# Refining a minibinder against a bacterial plasmid stabilization protein

The target was a bacterial protein annotated as part of a plasmid stabilization system. Its binding site was mostly helical, with a short strand and a loop, and presented a mixture of nonpolar, acidic and basic side chains.

Target sequence: MSEPEWQVRLGAVAELDFANILKWTAENFGARQARIYSDTLIAAIGELAGGPDVVSSRARDEILVGLRTLHVARHGRRGSHFLLYRATSGRTIEIVRILHDSMDLRRHVPSAPDEKTD

The starting design was a helical minibinder of 81 residues: MKYFLKKYKKRSVRLALLIIALWGQEDDFNDKLFKRAVKFYKLLGFKFESEEDAKEFYEFMVSEYEKAKKNGYFDDFFKKR

Structure prediction before any mutation:
């Protein structure tokens, strides 16, 4: 049975992450590089429309059940960030954060400390 | 087109403005860019009843960008350090 396309949206904090990444890139590398990186981020986000199990994504159930990561450096594009996301009801993927490679996921997951199953 | 400012969160409207400003550095505000922008606006949770409604919002964003640019809002933001 074929699956319908998934809806993808940025959560509130991920919107701030997106904006801050582009602002930082523009300040440090110029507006052209920030535009290119916006395309890179948007392309990676767009791959989630096919569902949460994108090739090369990783399950992070040890942090929060259903949480996944997908690195944005895909198909020859360069980048140093990954998408932190979770499937929700109604075939919707919410991007929770957009984090730099160097960041510790456990410190940046909004709900993980409250889960009784960790 | 002030109903957009009442209907949607200011954070999302500001990001929509940032992206149109960033793309407008090297691109014309044409139908190709309009279609890209609408896809992005949908990621932010904007909903449009028709293509005409989406184009109205896009033209509002372009207008707000042009005003902000004229007032110097972006002068320091896009400078390379």
């Amino acid at each position: 049975m074929s699956e319908p396309e998934w809806q993808v949206r940025l959560g509130a904090v991920a919107e701030l992450d997106f904006a801050n990444i582009l602002k930082w890139t523009a300040e440090n590398f110029g507006a052209r590089q920030a535009r290119i990186y916006s395309d890179t981020l948007i392309a990676a986000i767009g791959e989630l429309a096919g569902g949460p199990d994108v090739v090369s994504s990783r399950a992070r159930d040890e942090i929060l059940v259903g949480l996944r990561t997908l690195h944005v450096a895909r198909h020859g594009r360069r980048g140093s960030h990954f998408l932190l996301y979770r499937a929700t009801s109604g075939r919707t993927i919410e991007i929770v954060r957009i984090l730099h490679d160097s960041m510790d996921l456990r410190r940046h997951v909004p709900s993980a400390p409250d889960e009784k199953t960790d | 087109m002030k109903y957009f400012l009442k209907k949607y969160k200011k954070r999302s409207v500001r990001l929509a403005l940032l992206i149109i400003a960033l793309w407008g550095q090297e691109d014309d505000f044409n139908d190709k860019l309009f279609k890209r922008a609408v896809k992005f606006y949908k990621l932010l949770g904007f909903k449009f009843e028709s293509e005409e409604d989406a184009k109205e919002f896009y033209e509002f964003m372009v207008s707000e960008y042009e005003k902000a640019k004229k007032n110097g809002y972006f002068d320091d933001f896009f400078k390379k350090r």

All structures and outcomes here were computed by a predictive model, and none was measured. In each round, a substitution was made in the best design so far, called the current lead, and the result was compared with that lead.

## Round 1: D75E

Evaluation of D75E against the target placed it level with the starting design in predicted binding. Binder Asp75, in helix 5, had no lasting contact with the target, and neither did glutamate. The extra methylene group preserved the charge and reached no new partner, so the starting design remained the current lead.

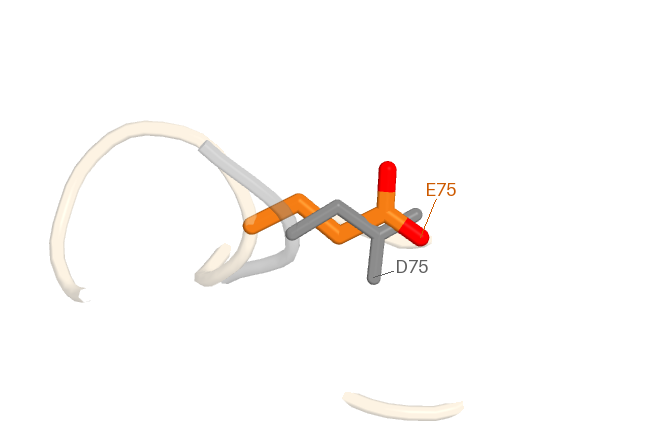
D75E, with the old side chain in gray and the new one in orange; target residues, blue in close-ups, are too distant to appear here. Dashes in these pictures mark polar contacts in a single prediction; the text follows the consensus of the predictions, so the two can differ.

## Round 2: D27E

With the current lead as the baseline, D27E left predicted affinity about the same. Asp27, in a binder loop, had formed a salt bridge with target Arg35, whereas the longer glutamate only grazed that residue. Binder Arg36 also ceased to lie close to the like-charged target Arg35. A lost attraction and a relieved repulsion may have offset each other, or both may have been minor. Aspartate was retained.

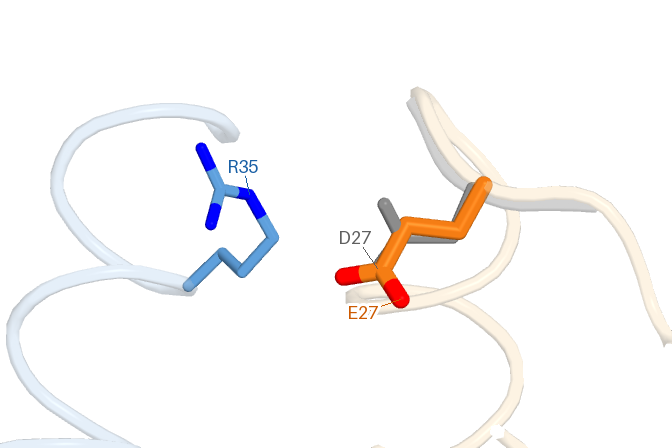
D27E beside target Arg35.

## Round 3: R11Y

Binding was modelled for R11Y, which weakened it. Arg11, in binder helix 2, had rested against target Ala12, Glu15 and Leu16 and formed a salt bridge with Glu15. Tyrosine made only glancing contact with Glu15 and Leu16, although binder Gln25 gained a contact with target Ala31 elsewhere.

Arginine probably suited this patch because its flexible stem could lie along nonpolar groups while its charged tip paired with the acid. A rigid, neutral ring cannot do both. The substitution was discarded.

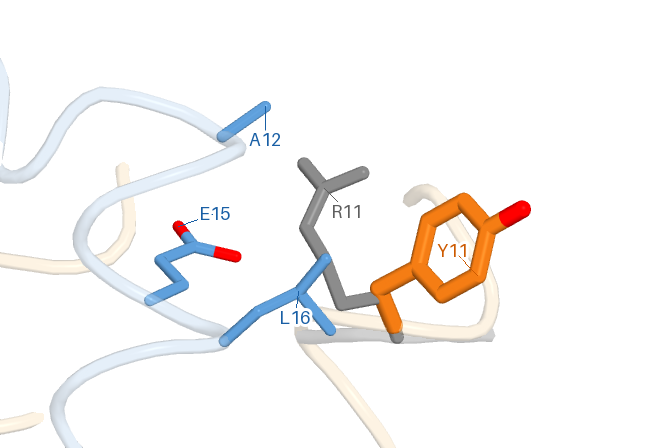
R11Y with target Ala12, Glu15 and Leu16.

## Round 4: L18M

The prediction for L18M put it on a par with the current lead. Leu18, in binder helix 2, lay against target Ala19. Methionine kept that contact and also reached target Leu22. An added contact need not bring a net gain, and here the cost of ordering a more flexible side chain may have absorbed any benefit. Leucine stayed in place.

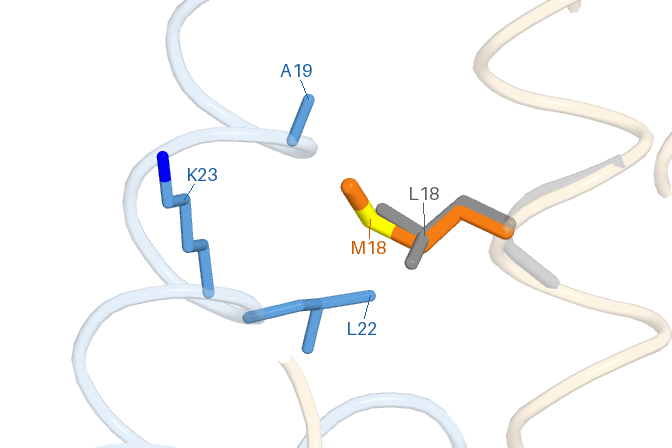
L18M with target Ala19, Leu22 and Lys23.

## Round 5: L43Y

Relative to the current lead, L43Y raised predicted affinity for the target. Leu43, in binder helix 3, had nestled against target Val8 and Ile45, with a backbone hydrogen bond to the backbone of target Leu10. Tyrosine preserved all of these interactions. The differences appeared in binder helix 2, where Leu18 gained contact with target Leu22, Ile19 met target Phe18, and Trp23 lost a hydrogen bond to target Ser38.

The larger ring may have filled the nonpolar space between the target's strand and helix more fully, or shifted how the binder sat. The L43Y variant became the current lead.

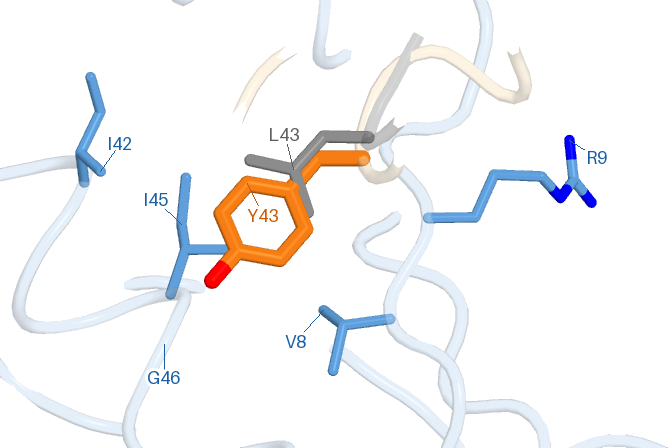
L43Y among target Val8, Arg9, Ile42, Ile45 and Gly46.

## Round 6: E26D

When binding was computed for E26D, the substitution neither helped nor hurt. Glu26, in binder helix 2, had formed a salt bridge with target Arg32, and the shorter aspartate paired with target Arg35 instead. Binder Gln25 gained contact with target Ala31, while binder Leu22 lost contact with the target's own Leu22. With both arginines nearby, an acid of either length could apparently find a partner. Glutamate was kept.

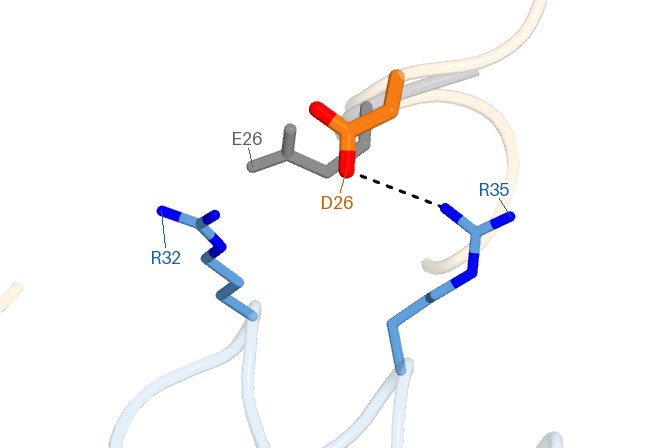
E26D with target Arg32 and Arg35.

## Round 7: D27E

Modelling of D27E, now in the presence of Tyr43, placed it level with the current lead. In this background, the binder's loop residue Asp27 only brushed target Arg35, and glutamate did the same. Together with round 2, this suggested that a close ion pair here contributed little. The substitution was not adopted.

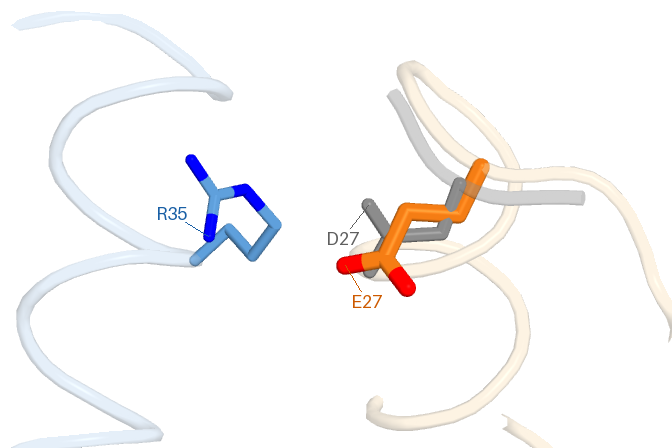
D27E in the Tyr43 background, beside target Arg35.

## Round 8: Y43R

Compared with the current lead, Y43R sharply lowered predicted affinity. Arginine at this helix 3 position gave up tyrosine's contacts with target Val8 and Ile45, along with the backbone hydrogen bond to target Leu10, and lay against target Ile42 and Gly46 instead.

The disturbance spread through the interface. Binder Ile19 parted from target Phe18, binder Glu26 lost its salt bridge to target Arg32, binder Leu44 traded target Glu15 for Leu10, and binder Phe78 met target Ala26. A patch that had accepted leucine and tyrosine seemed poorly suited to a charged group, which is costly to withdraw from water. Tyr43 was retained.

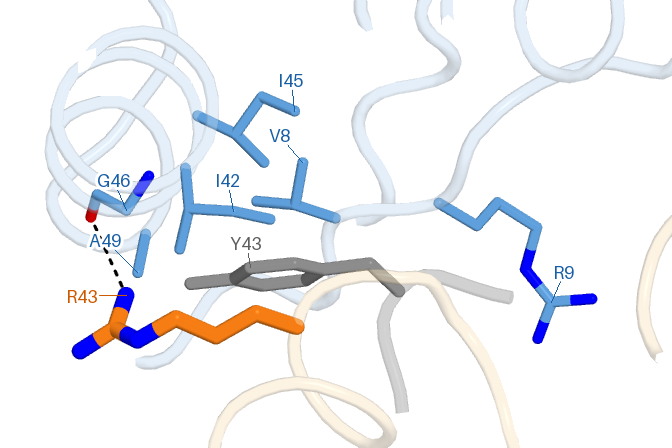
Y43R among target Val8, Arg9, Ile42, Ile45, Gly46 and Ala49.

## Round 9: K9P

Binding was evaluated for K9P, with no appreciable change predicted. Lys9 sat in a binder loop, and neither it nor proline engaged the target consistently. Proline restricts the backbone and often disrupts helices, but this loop appeared to accommodate it. The current lead was unchanged.

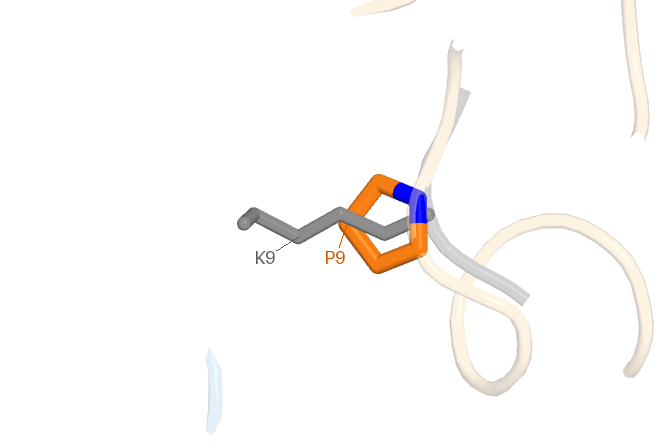
K9P, with no target residue near enough to be shown.

## Round 10: F40Y

Assessment of F40Y placed it far below the current lead in predicted binding. Phe40, in binder helix 3, had been seated against target Phe18 and Ile42. Tyrosine kept the Ile42 contact but left Phe18, instead touching target Asp39 and forming a hydrogen bond with it. Nearby, binder Tyr43 gained contact with target Gly46, and binder Leu44 shifted from target Glu15 to Leu10.

The added hydroxyl group probably drew the ring out of its hydrophobic seat toward a polar partner. A new hydrogen bond can be a poor exchange for well-fitted packing. Phenylalanine was kept.

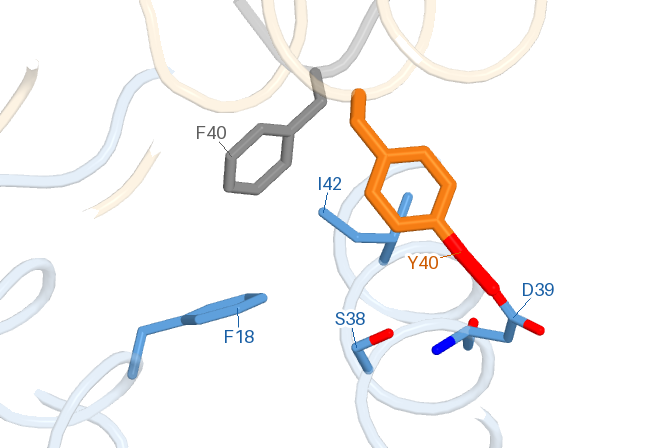
F40Y with target Phe18, Ser38, Asp39 and Ile42.

## Round 11: I19V

With the current lead as the reference, I19V increased predicted affinity. Ile19, in binder helix 2, had pressed against target Phe18. Valine, smaller by one carbon, made only light contact with target Phe18, Leu22, Ser38 and Ile42. Farther away, binder Lys80 gained contact with target Gly30.

These contacts did not clearly explain the gain, although a smaller side chain may have let the surrounding surfaces settle together. The substitution was carried forward, making L43Y+I19V the current lead.

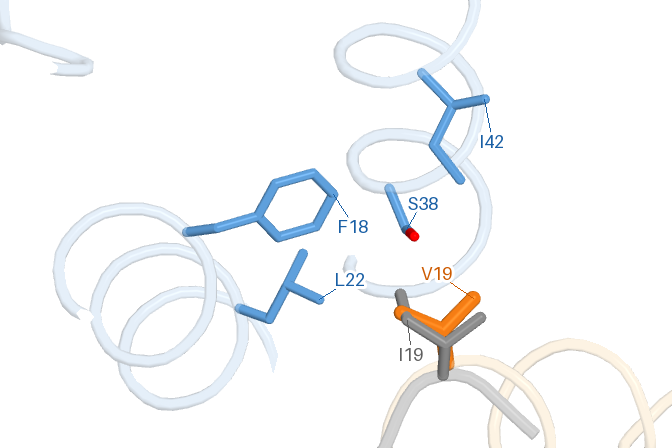
I19V with target Phe18, Leu22, Ser38 and Ile42.

## Round 12: K9L

Modelled binding was neither strengthened nor weakened by K9L. Like lysine and proline before it, leucine found no stable target partner from this binder loop. A hydrophobic side chain generally offers little unless it has a surface to bury itself against. Lys9 remained.

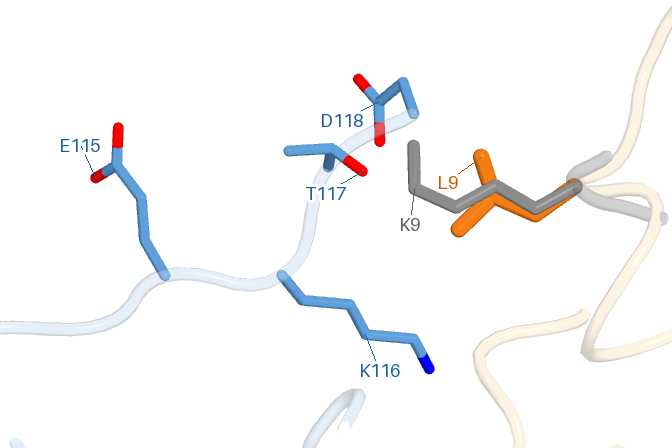
K9L with the target's C-terminal Glu115, Lys116, Thr117 and Asp118.

## Round 13: W23F

The prediction for W23F put it far beneath the current lead. In that lead, Trp23 of binder helix 2 lay against target Arg35 and Ile42 and formed a hydrogen bond with target Asp39. Phenylalanine merely skimmed target Arg35, Ser38 and Asp39. A new backbone hydrogen bond between binder Arg81 and target Glu27 did not compensate.

Phenylalanine is smaller than tryptophan and lacks its ring NH donor, so the loss probably reflected both poorer packing and the missing hydrogen bond. The substitution was rejected.

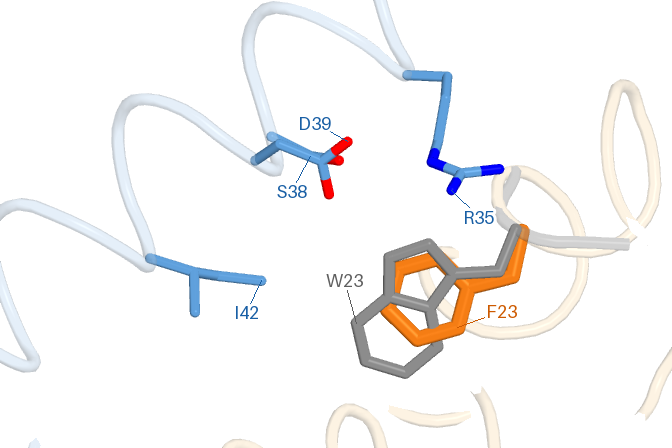
W23F with target Arg35, Ser38, Asp39 and Ile42.

## Round 14: I20L

Set against the current lead, I20L kept expected affinity at baseline. Although Ile20 directly followed Val19 in binder helix 2, neither it nor leucine held a contact with the target. Successive helical residues point about 100 degrees apart, so neighbors in sequence can have very different roles. Isoleucine was retained.

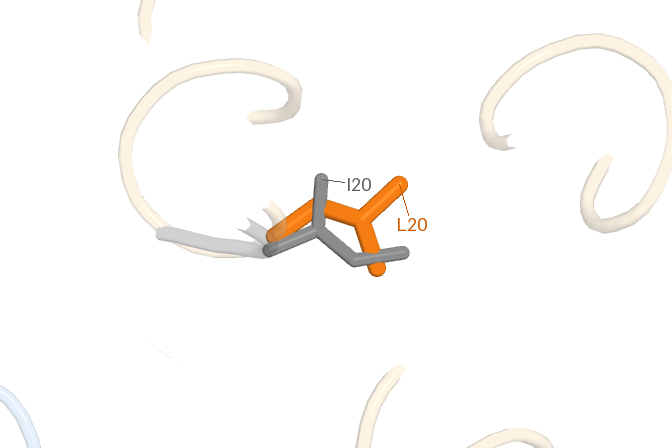
I20L, with no target residue within drawing range.

## Round 15: E52K

Binding was computed for E52K and proved essentially unchanged. Position 52, in binder helix 4, made no persistent target contact as either glutamate or lysine. Even a charge reversal was tolerated, presumably because it lay away from the interface. The substitution was not carried forward.

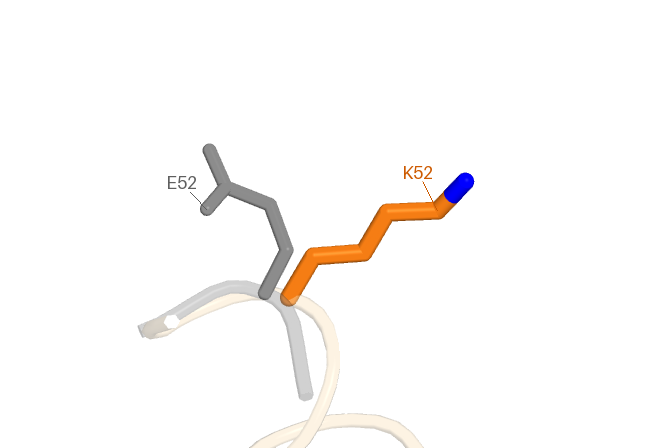
E52K, too far from the target for any of its residues to appear.

## Round 16: W23K

Evaluation of W23K placed it below the current lead in predicted binding. Lysine at this helix 2 position replaced tryptophan's hydrogen bond to target Asp39 with a salt bridge, but lost the packing against target Arg35 and Ile42. Binder Glu26 also lost a salt bridge to target Arg35, and binder Arg36 no longer lay close to that like charge.

The predicted penalty was less severe than with phenylalanine. One interpretation is that lysine preserved a useful polar link to Asp39, while only tryptophan combined that link with a broad packing surface. Trp23 stayed.

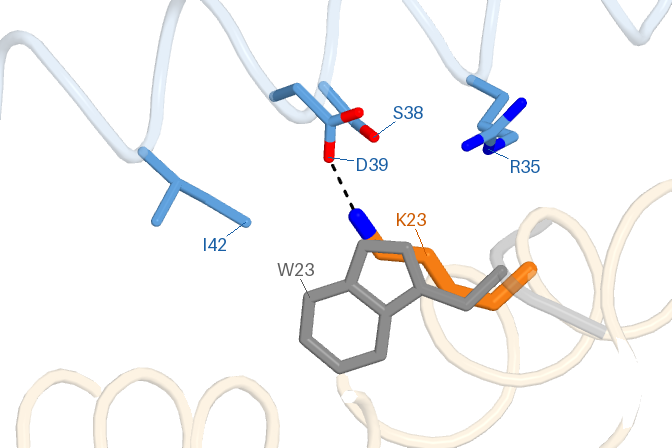
W23K with target Arg35, Ser38, Asp39 and Ile42.

## Round 17: L5E

With the current lead as the baseline, L5E held predicted affinity roughly steady. Neither leucine nor glutamate at this position in binder helix 1 maintained contact with the target. Binder Lys80 lost its contact with target Gly30 at no evident cost, which suggested that this contact alone had not accounted for the gain in round 11. The substitution was set aside.

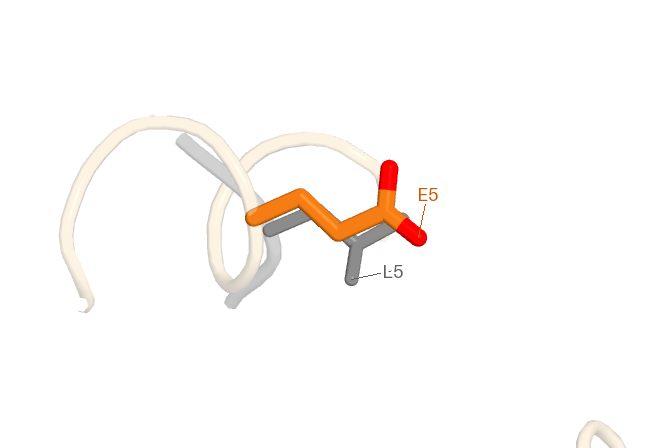
L5E, with no target residue close enough to be included.

## The final design

The best design overall carried L43Y+I19V. It was predicted to bind far better than the starting design, and its interface was modelled with confidence.

Final sequence: MKYFLKKYKKRSVRLALLVIALWGQEDDFNDKLFKRAVKFYKYLGFKFESEEDAKEFYEFMVSEYEKAKKNGYFDDFFKKR

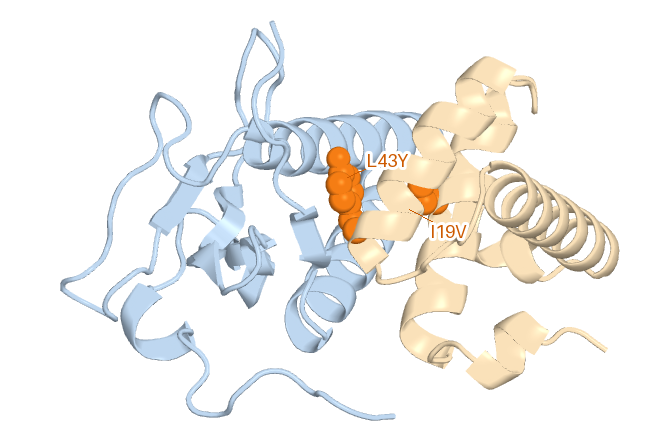
The final complex, with the target in pale blue, the binder in pale orange, and the substituted side chains Val19 and Tyr43 as orange spheres.

## What this target wants from a binder

The predictions favored an interface carried by binder helices 2 and 3. In helix 3, they favored phenylalanine at position 40, against target Phe18 and Ile42, and a large uncharged residue at position 43, against target Val8 and Ile45, where tyrosine surpassed leucine. In helix 2, they favored arginine at position 11 to pair with target Glu15, the compact valine over isoleucine at position 19, and tryptophan at position 23 to combine packing with a hydrogen bond to target Asp39.

Binder positions 26 and 27, near target Arg32 and Arg35, accepted either acidic residue, and position 18 accepted leucine or methionine. Substitutions at positions 5, 9, 20, 52 and 75, which lacked stable target contacts, offered no predicted gain.

The changes to avoid, according to the predictions, were replacing the charge at binder position 11 with a neutral ring, giving up the indole at 23, adding a hydroxyl at 40 and introducing a positive charge at 43. At positions 23 and 40 in particular, they favored keeping the existing aromatic packing over trading it for a new polar interaction.